# A nanobody against a DUF1638 protein

The target is a DUF1638 domain-containing protein from an unclassified Lentisphaerota bacterium, possibly one domain of it. Its binding site is largely helical, mixing nonpolar and charged side chains, with loops alongside.

Target sequence: MRLKLICCEVMFREVSFLVANSPHICDAVFLPKGLHDLGVEKMRPRLQEQIDGIPEGSCDAILLGYGLCNNGIAGLTARHTKLVVPRAHDCITLFLGSRRKYREMFDANPGTYYRTSGWIERGDGENIDDMTISRKLGLQMKYDELVEKYGEDNARYVMETMGDMTANYDRVVFIKMGLDCEKSFEKLAEIDAKEKGLNFQKVDGSMVILRRLINGEWGDDFLVVHPGESIQASHDDGVVKVAK

Starting nanobody: EVQLQASGGGLVQAGGSLRLSCAASGRTFSSYIMAWFRQAPGKEREFVTAISPSGDRTSYTDSVKGRFTISRDNAKNTVYLEMNSLKPEDTAVYYCATISLMNILYVFEASSADYWGQGTQVTVSS

The two are predicted to dock like this:
Amino acid sequence: MRLKLICCEVMFREVSFLVANSPHICDAVFLPKGLHDLGVEKMRPRLQEQIDGIPEGSCDAILLGYGLCNNGIAGLTARHTKLVVPRAHDCITLFLGSRRKYREMFDANPGTYYRTSGWIERGDGENIDDMTISRKLGLQMKYDELVEKYGEDNARYVMETMGDMTANYDRVVFIKMGLDCEKSFEKLAEIDAKEKGLNFQKVDGSMVILRRLINGEWGDDFLVVHPGESIQASHDDGVVKVAK
Amino acid sequence: EVQLQASGGGLVQAGGSLRLSCAASGRTFSSYIMAWFRQAPGKEREFVTAISPSGDRTSYTDSVKGRFTISRDNAKNTVYLEMNSLKPEDTAVYYCATISLMNILYVFEASSADYWGQGTQVTVSS
């Protein structure tokens, strides 16, 4: 197959390794890390522009190396070529290789800062708290919106439960992807954690989701979006679904 | 993986009381939001109540507020639903469920639940 991959620059090293080993022709486009700092209303048009710029008949599928990312991919539409997107809440899922493993780690300790080599390499280092819990979960919804949707008592339950999660930020976890260069970035993450008085831990990541995406092995961890269909958040274990 | 076993249902007269239990096995119980949903014949599962991982925060649907009390014992991996002043309208199969903190914005929707118990029948006669 010929595949077009649109992904974040923080995955450059992992994607480059996987493209070199893929049985398919995979042409990757890397977008700036700061794209999700622009907000949902600017992120989605930028991704849609990349999709729309791919000529009809030029590839067999368009691959998205993005998670839901605070609804940043919600509303993306397949034009003339199907989209393939991983069922991932955010980029942490793609580095851990399992949305279930990420969910387990999150539920056990929501107050975790995740670091990867690519995030450190492409960031300015000091100024990035990668994502707060609020950003990861898209919890920047105004209190008034929650009250309108659920009523005041239930909105308070949501806000207070979120507050409990943020009260216990206590660690940094570095995700090891097995790339030769990562040890220096791991050390920078450790130094930063010590300066902030946070526990430092390491976890083995996996390229399995990114590899399956690039190798055309699109099973239950992926959503296939056919021409004319759009991506929607599903609010369940599936993470994303087709909206039509 | 979490397995949930709900119990304590039965037949009770209107105005009566029941206490439901849901025992969890497998992974860390104390990391989950625990919730009760119910399904009356011919209706969809609806939210009844939820309790935060620590047990410090609770939420109730309006129709049960003041009559039902949710609690949890993290040492025993068990959640409870104390139901008082029962009405015929409370007749349903009651399901316990786990909800990830990642789904907190959708905690009141059945689709947000990760694991479900098999349910226990509560029947309230007039």
């Amino acid at each position: 197959m010929r595949l077009k991959l649109i992904c974040c620059e923080v995955m450059f090293r992992e994607v480059s390794f996987l493209v070199a080993n893929s049985p398919h022709i995979c042409d990757a486009v890397f977008l700036p890390k700061g794209l999700h700092d622009l907000g949902v209303e600017k992120m989605r048009p930028r991704l849609q522009e990349q999709i729309d710029g791919i000529p009809e008949g030029s590839c067999d599928a368009i691959l998205l190396g993005y998670g839901l990312c605070n609804n940043g991919i919600a509303g993306l539409t397949a034009r003339h070529t199907k989209l393939v997107v991983p069922r991932a809440h955010d980029c942490i899922t793609l580095f851990l290789g399992s949305r279930r493993k990420y969910r387990e780690m999150f539920d056990a300790n929501p107050g975790t800062y995740y670091r990867t080599s690519g995030w450190i390499e492409r960031g300015d280092g000091e100024n990035i708290d990668d994502m707060t819990i609020s950003r990861k979960l898209g919890l920047q919804m105004k209190y008034d919106e929650l009250v309108e949707k659920y009523g005041e008592d239930n909105a308070r339950y949501v806000m207070e439960t979120m507050g409990d999660m943020t009260a216990n930020y206590d660690r940094v976890v570095f995700i090891k992807m097995g790339l030769d260069c990562e040890k220096s970035f791991e050390k920078l993450a450790e130094i930063d954690a010590k300066e902030k008085g946070l526990n430092f831990q390491k976890v083995d990541g996996s390229m399995v989701i990114l590899r399956r995406l690039i190798n055309g092995e699109w099973g239950d961890d992926f959503l296939v979006v056919h021409p004319g269909e759009s991506i929607q958040a599903s609010h369940d274990d599936g993470v994303v679904k087709v909206a039509k | 993986e979490v397995q949930l076993q709900a119990s304590g249902g039965g037949l009770v007269q209107a105005g009566g009381s029941l206490r439901l239990s849901c025992a969890a096995s497998g992974r860390t119980f104390s990391s989950y939001i625990m919730a009760w949903f119910r399904q009356a014949p011919g209706k969809e599962r609806e939210f009844v109540t939820a309790i935060s991982p620590s047990g410090d925060r609770t939420s109730y649907t309006d129709s049960v507020k003041g009559r039902f009390t949710i609690s949890r014992d993290n040492a025993k991996n068990t959640v409870y639903l104390e139901m008082n002043s029962l009405k015929p309208e409370d007749t349903a199969v009651y399901y316990c469920a786990t909800i990830s903190l990642m789904n907190i914005l959708y905690v009141f929707e059945a689709s947000s639940a990760d694991y479900w118990g098999q349910g226990t029948q509560v029947t309230v006669s007039s």

Numbering runs sequentially along each chain rather than by an antibody scheme. Nothing was measured: all structures and binding outcomes were computed.

At the start, the binder's CDR3 lay against target F106, V158, M162 and H235, while CDR2 met target Y157, E160 and D164. Each trial was compared with the parent sequence, the best design up to that point.

## Trial 1: I104V, L105D, S112G

Three CDR3 swaps, I104V, L105D and S112G, gave a predicted loss. The shorter valine no longer reached target V158, the aspartate traded packing on target L139 for a salt bridge to K142, and the pose shifted. The new charge pair probably could not replace the nonpolar contact.

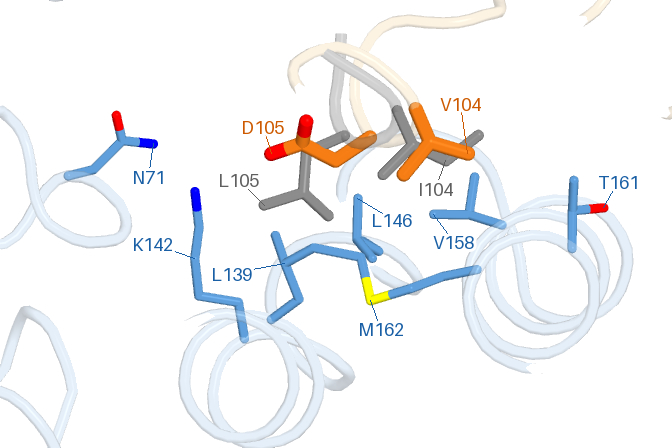
I104V and L105D near target L139, K142 and V158, with old side chains gray, new ones orange and target residues blue. Dashes in these pictures mark polar contacts in a single prediction; only those that persist from model to model count as bonds in the text.

## Trial 2: R27K, Y32V, N103R

R27K and Y32V in CDR1, with N103R in CDR3, brought a large predicted loss. Binder R27 had formed a salt bridge with target E104, whereas the other two residues had only grazed the target. The variant could not be placed reliably, leaving the cause unresolved.

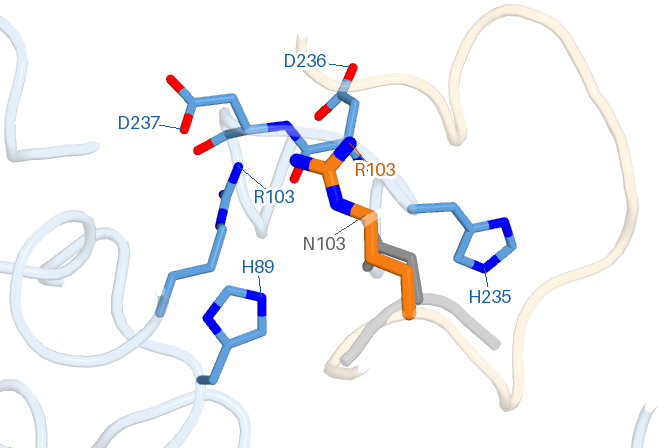
N103R, laid onto the earlier pose, near target H89, R103 and H235.

## Trial 3: G55T

G55T in CDR2 was predicted to be helpful. Glycine had made no lasting contact, but threonine rested against target D164, and binder S52 gained hydrogen bonds to target Y157 and T161. The added side chain may have seated the loop more closely. The swap entered the parent sequence.

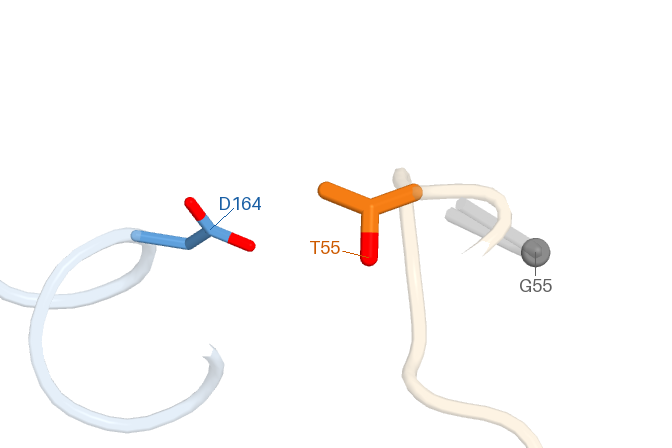
G55T beside target D164, with the old binder laid onto the new pose.

## Trial 4: R57G, M102I, S112G

A predicted loss followed R57G in CDR2 with M102I and S112G in CDR3. Removing the arginine erased salt bridges to target E160 and D164, a plausible cause. Isoleucine kept the methionine's neighbours, while the backbone hydrogen bond from binder position 112 to target H235 disappeared.

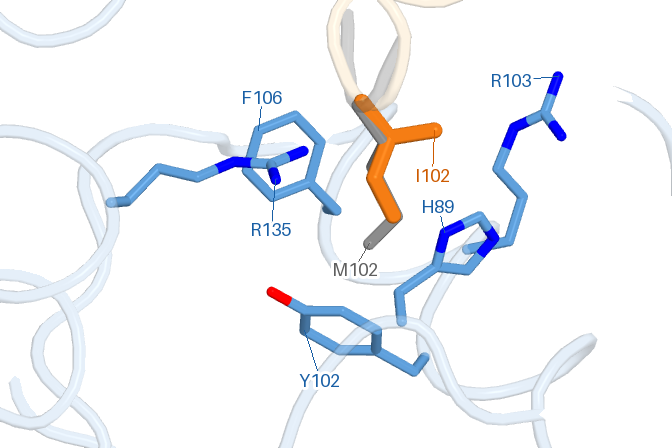
M102I among target H89, Y102, R103 and F106.

## Trial 5: R57E, M102V

Pairing R57E in CDR2 with M102V in CDR3 produced a large predicted loss. Glutamate still lay on target Y157, but put negative charge beside E160 and D164, where arginine had been complementary. Valine retained the methionine's partners, so repulsion is the likelier explanation, though it was not isolated.

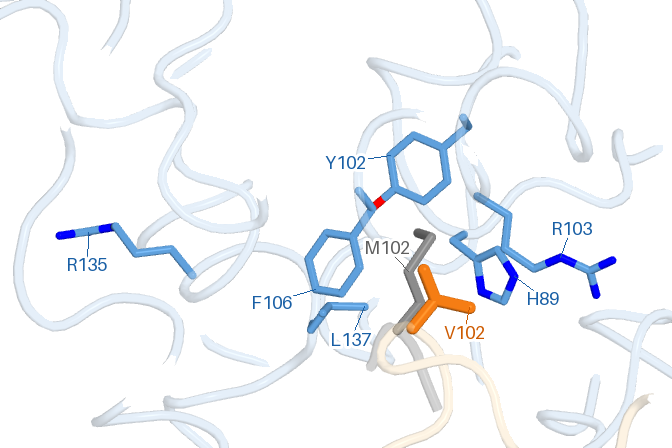
M102V among target H89, Y102, R103 and F106.

## Trial 6: S100Y

S100Y in CDR3 was predicted to be harmful. Tyrosine preserved the packing on target R103 but not the serine's hydrogen bond to target D107, and the backbone of binder L101 also let go of D107. The ring presumably held its hydroxyl too far out to substitute.

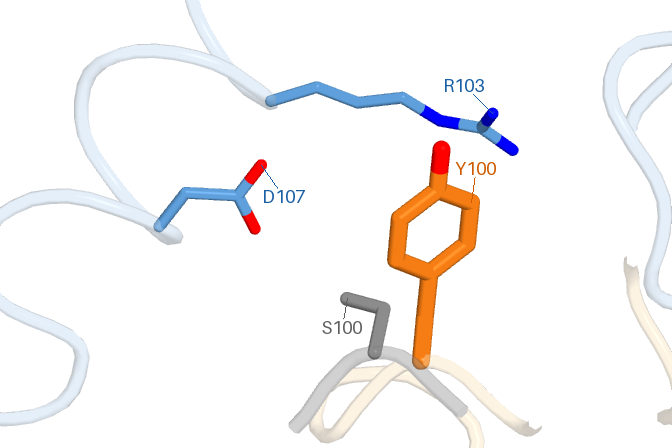
S100Y beside target R103 and D107.

## Trial 7: S100G

S100G, at the same CDR3 position, gave a predicted loss. Glycine lost both the packing on target R103 and the bond to D107, despite new packing elsewhere. Since larger and smaller residues each gave up that bond, serine's short hydroxyl appears to matter, although both variants also lost contacts with target H235.

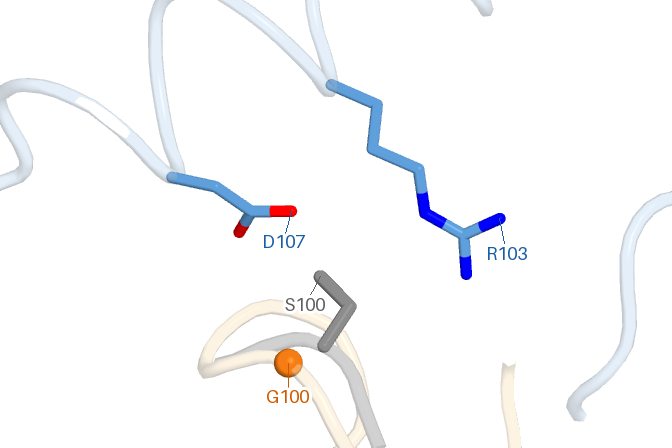
S100G beside target R103 and D107.

## Trial 8: R57N, I104K, E109H

R57N in CDR2, with I104K and E109H in CDR3, led to a large predicted loss. No dependable pose emerged. The replaced residues had bridged to target E160 and D164, covered V158 and M162, and bonded to H235, respectively. Lysine's charge would be costly on that nonpolar patch, but any of the swaps could have contributed.

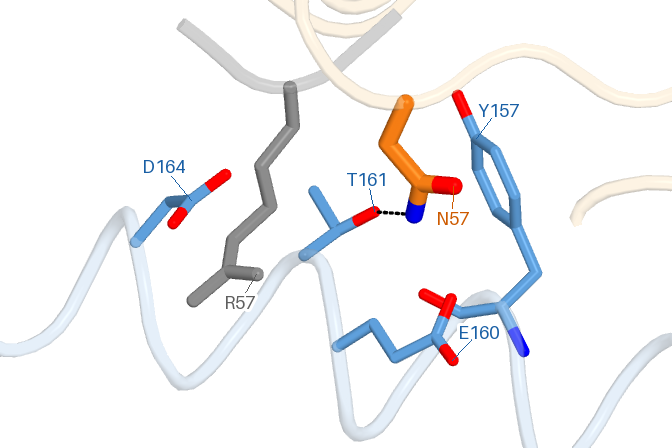
R57N near target Y157, E160 and D164.

## Trial 9: R57H, I104L, S111E

R57H in CDR2, with I104L and S111E in CDR3, yielded a predicted gain. Histidine replaced the salt bridges to target E160 and D164 with hydrogen bonds, suggesting that a suitable donor can serve there. Leucine, branching farther from the backbone, kept the isoleucine's contacts and added target L137. Glutamate lay against target H235, whose backbone the serine had bonded. All three were carried forward, their separate effects unknown.

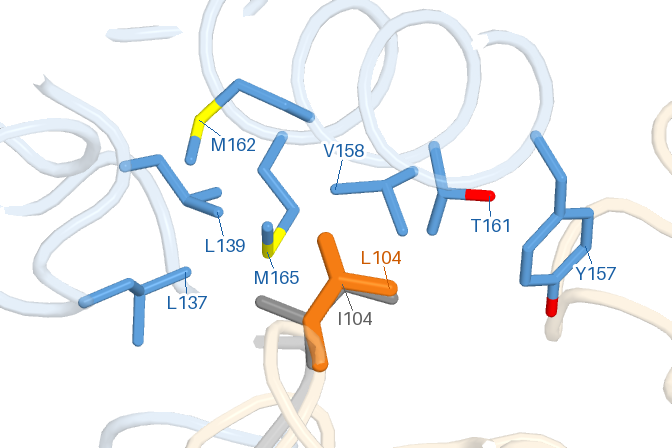
I104L among target L137, V158, T161 and M162.

## Trial 10: L105H

The lone CDR3 swap L105H caused a large predicted loss. Leucine had leaned on target L139 while its backbone bonded to target Y150; with histidine, the complex could not be modelled with confidence. A rigid, polar ring probably suits this greasy spot poorly.

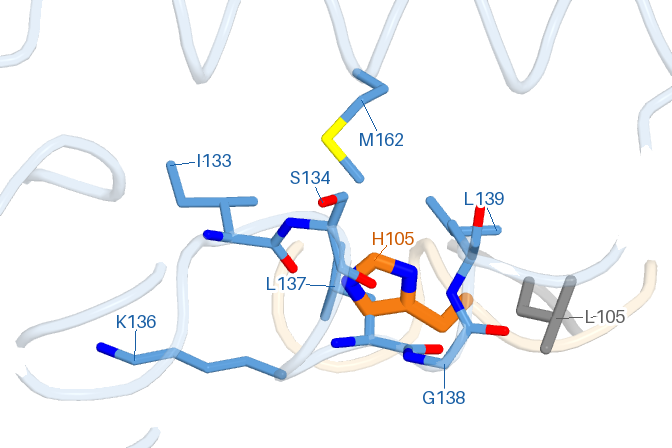
L105H, laid onto the earlier pose, near target L137, G138 and L139.

## Trial 11: I51V, S112D

I51V in CDR2 and S112D in CDR3 were together predicted to be harmful. Before and after, these positions only brushed target Y157 and H235, respectively. Binder E109 lost its hydrogen bond to H235 while binder S31 gained one to target D107, so the contacts offer no clear explanation.

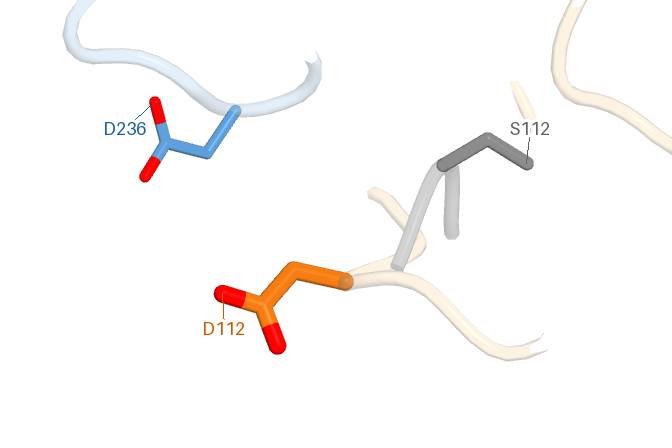
S112D near target D236, with the old binder laid onto the new pose.

## Trial 12: L105G, S112R

L105G and S112R, both in CDR3, resulted in a large predicted loss. Arginine added packing on target H235, but glycine gave up the packing on L139 and the backbone bond to Y150, merely skimming the nearby nonpolar residues. Together with the histidine result, this points to the missing leucine.

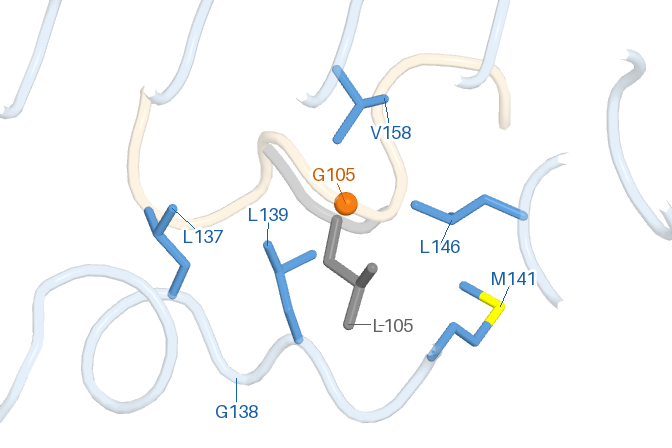
L105G near target L139, M141, L146 and V158.

## Trial 13: A50L, E109R

Combining A50L in CDR2 with E109R in CDR3 gave a predicted loss. Leucine made fuller contact with target Y157 than alanine had. Arginine stayed against target H235 but lost the glutamate's salt bridge to K149 and hydrogen bonds to Y150 and H235. The charge reversal probably outweighed the added packing.

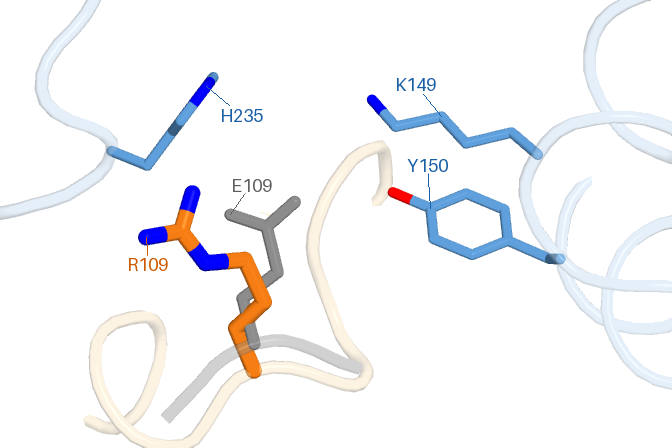
E109R near target K149, Y150 and H235.

## Trial 14: S31N, F108R

S31N in CDR1 and F108R in CDR3 were jointly predicted to be helpful. Asparagine sat more loosely on target D107 than serine had. Arginine gave up the phenylalanine's packing on target Y150, Y157 and V158, kept N154, and formed a salt bridge with D153. Binder S59 and the Y60 backbone also bonded to D153, a network that may explain the gain. Both swaps joined the parent sequence.

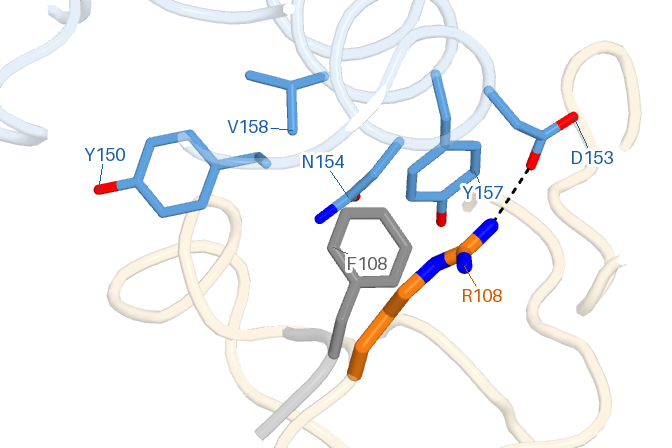
F108R near target Y150, D153, N154 and Y157.

## Trial 15: L104Q, L105Y

With L104Q and L105Y in CDR3 came a large predicted loss. The leucines had covered a surface including target L137, L139, V158 and M162, and no trustworthy pose survived their replacement. A polar amide and a bulky phenol likely matched it poorly.

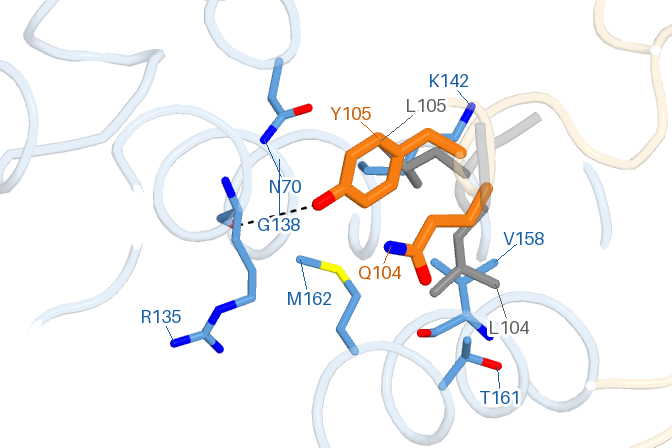
L104Q and L105Y near target G138, V158, T161 and M162.

## Trial 16: S52N, T58L

The CDR2 swaps S52N and T58L were predicted to be harmful. Asparagine added hydrogen bonds to target T161 and D164, and position 58 stayed peripheral. Binder L104, however, lost touch with target L137. That may have been the cost, but the contacts do not settle it.

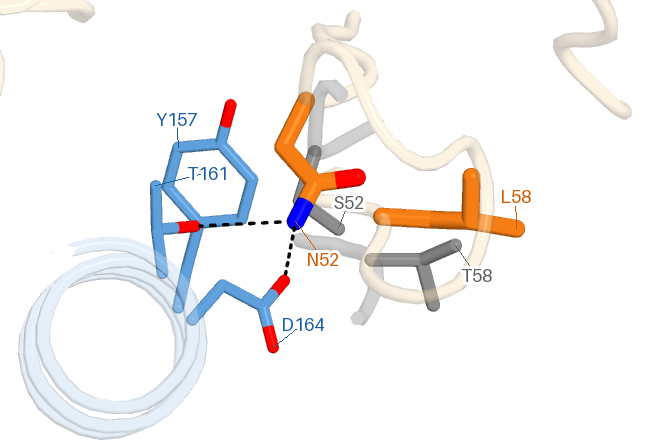
S52N and T58L with target Y157, T161 and D164.

## Trial 17: Y106F, R108L, E111D

Y106F, R108L and E111D in CDR3 ended in a predicted loss. Phenylalanine lay on target H235 as tyrosine had, while the shorter aspartate scarcely reached it. Leucine kept contact with target N154 but could not pair with D153, consistent with a role for the arginine's charge.

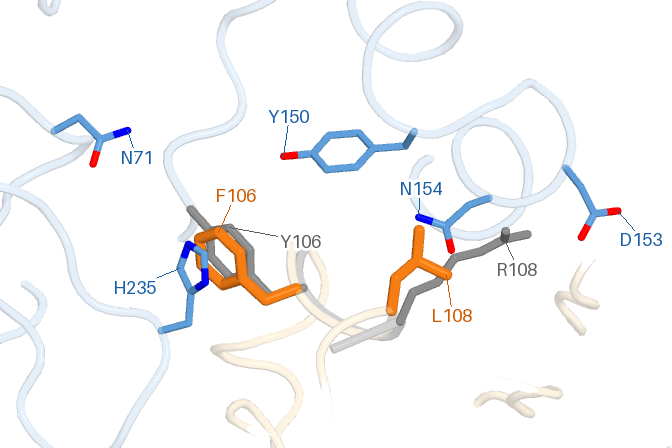
R108L and Y106F near target D153, N154 and H235.

## The resulting design

The best design came from trial 14 and carried S31N, G55T, R57H, I104L, F108R and S111E. It showed a large predicted gain over the start, with a confidently modelled interface.

Final sequence: EVQLQASGGGLVQAGGSLRLSCAASGRTFSNYIMAWFRQAPGKEREFVTAISPSTDHTSYTDSVKGRFTISRDNAKNTVYLEMNSLKPEDTAVYYCATISLMNLLYVREAESADYWGQGTQVTVSS

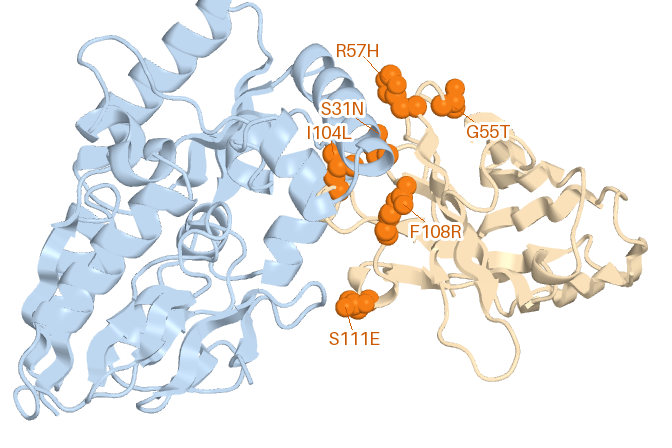
The final complex, target pale blue and binder pale orange, with side chains that differ from the start as orange spheres.

## What the target wants

The predictions favor a nonpolar CDR3 centre: binder L104 against target L137, V158 and M162, and binder L105 against target L139 and Y150. Nearby, binder L101 and M102 cover target F106.

Around that centre, they favor well-placed polar groups: serine at binder position 100 for target D107, histidine or arginine at 57 for target E160 and D164, arginine at 108 for target D153, and glutamate at 109 for target H235. Threonine was preferred to glycine at binder position 55.

They disfavor polar or smaller residues at binder positions 104 and 105, removal of the short hydroxyl at 100, negative charge at 57 and positive charge at 109. Extra contacts alone did not ensure a predicted gain, and most of these preferences rest on combined swaps; only G55T, S100Y, S100G and L105H were tried alone.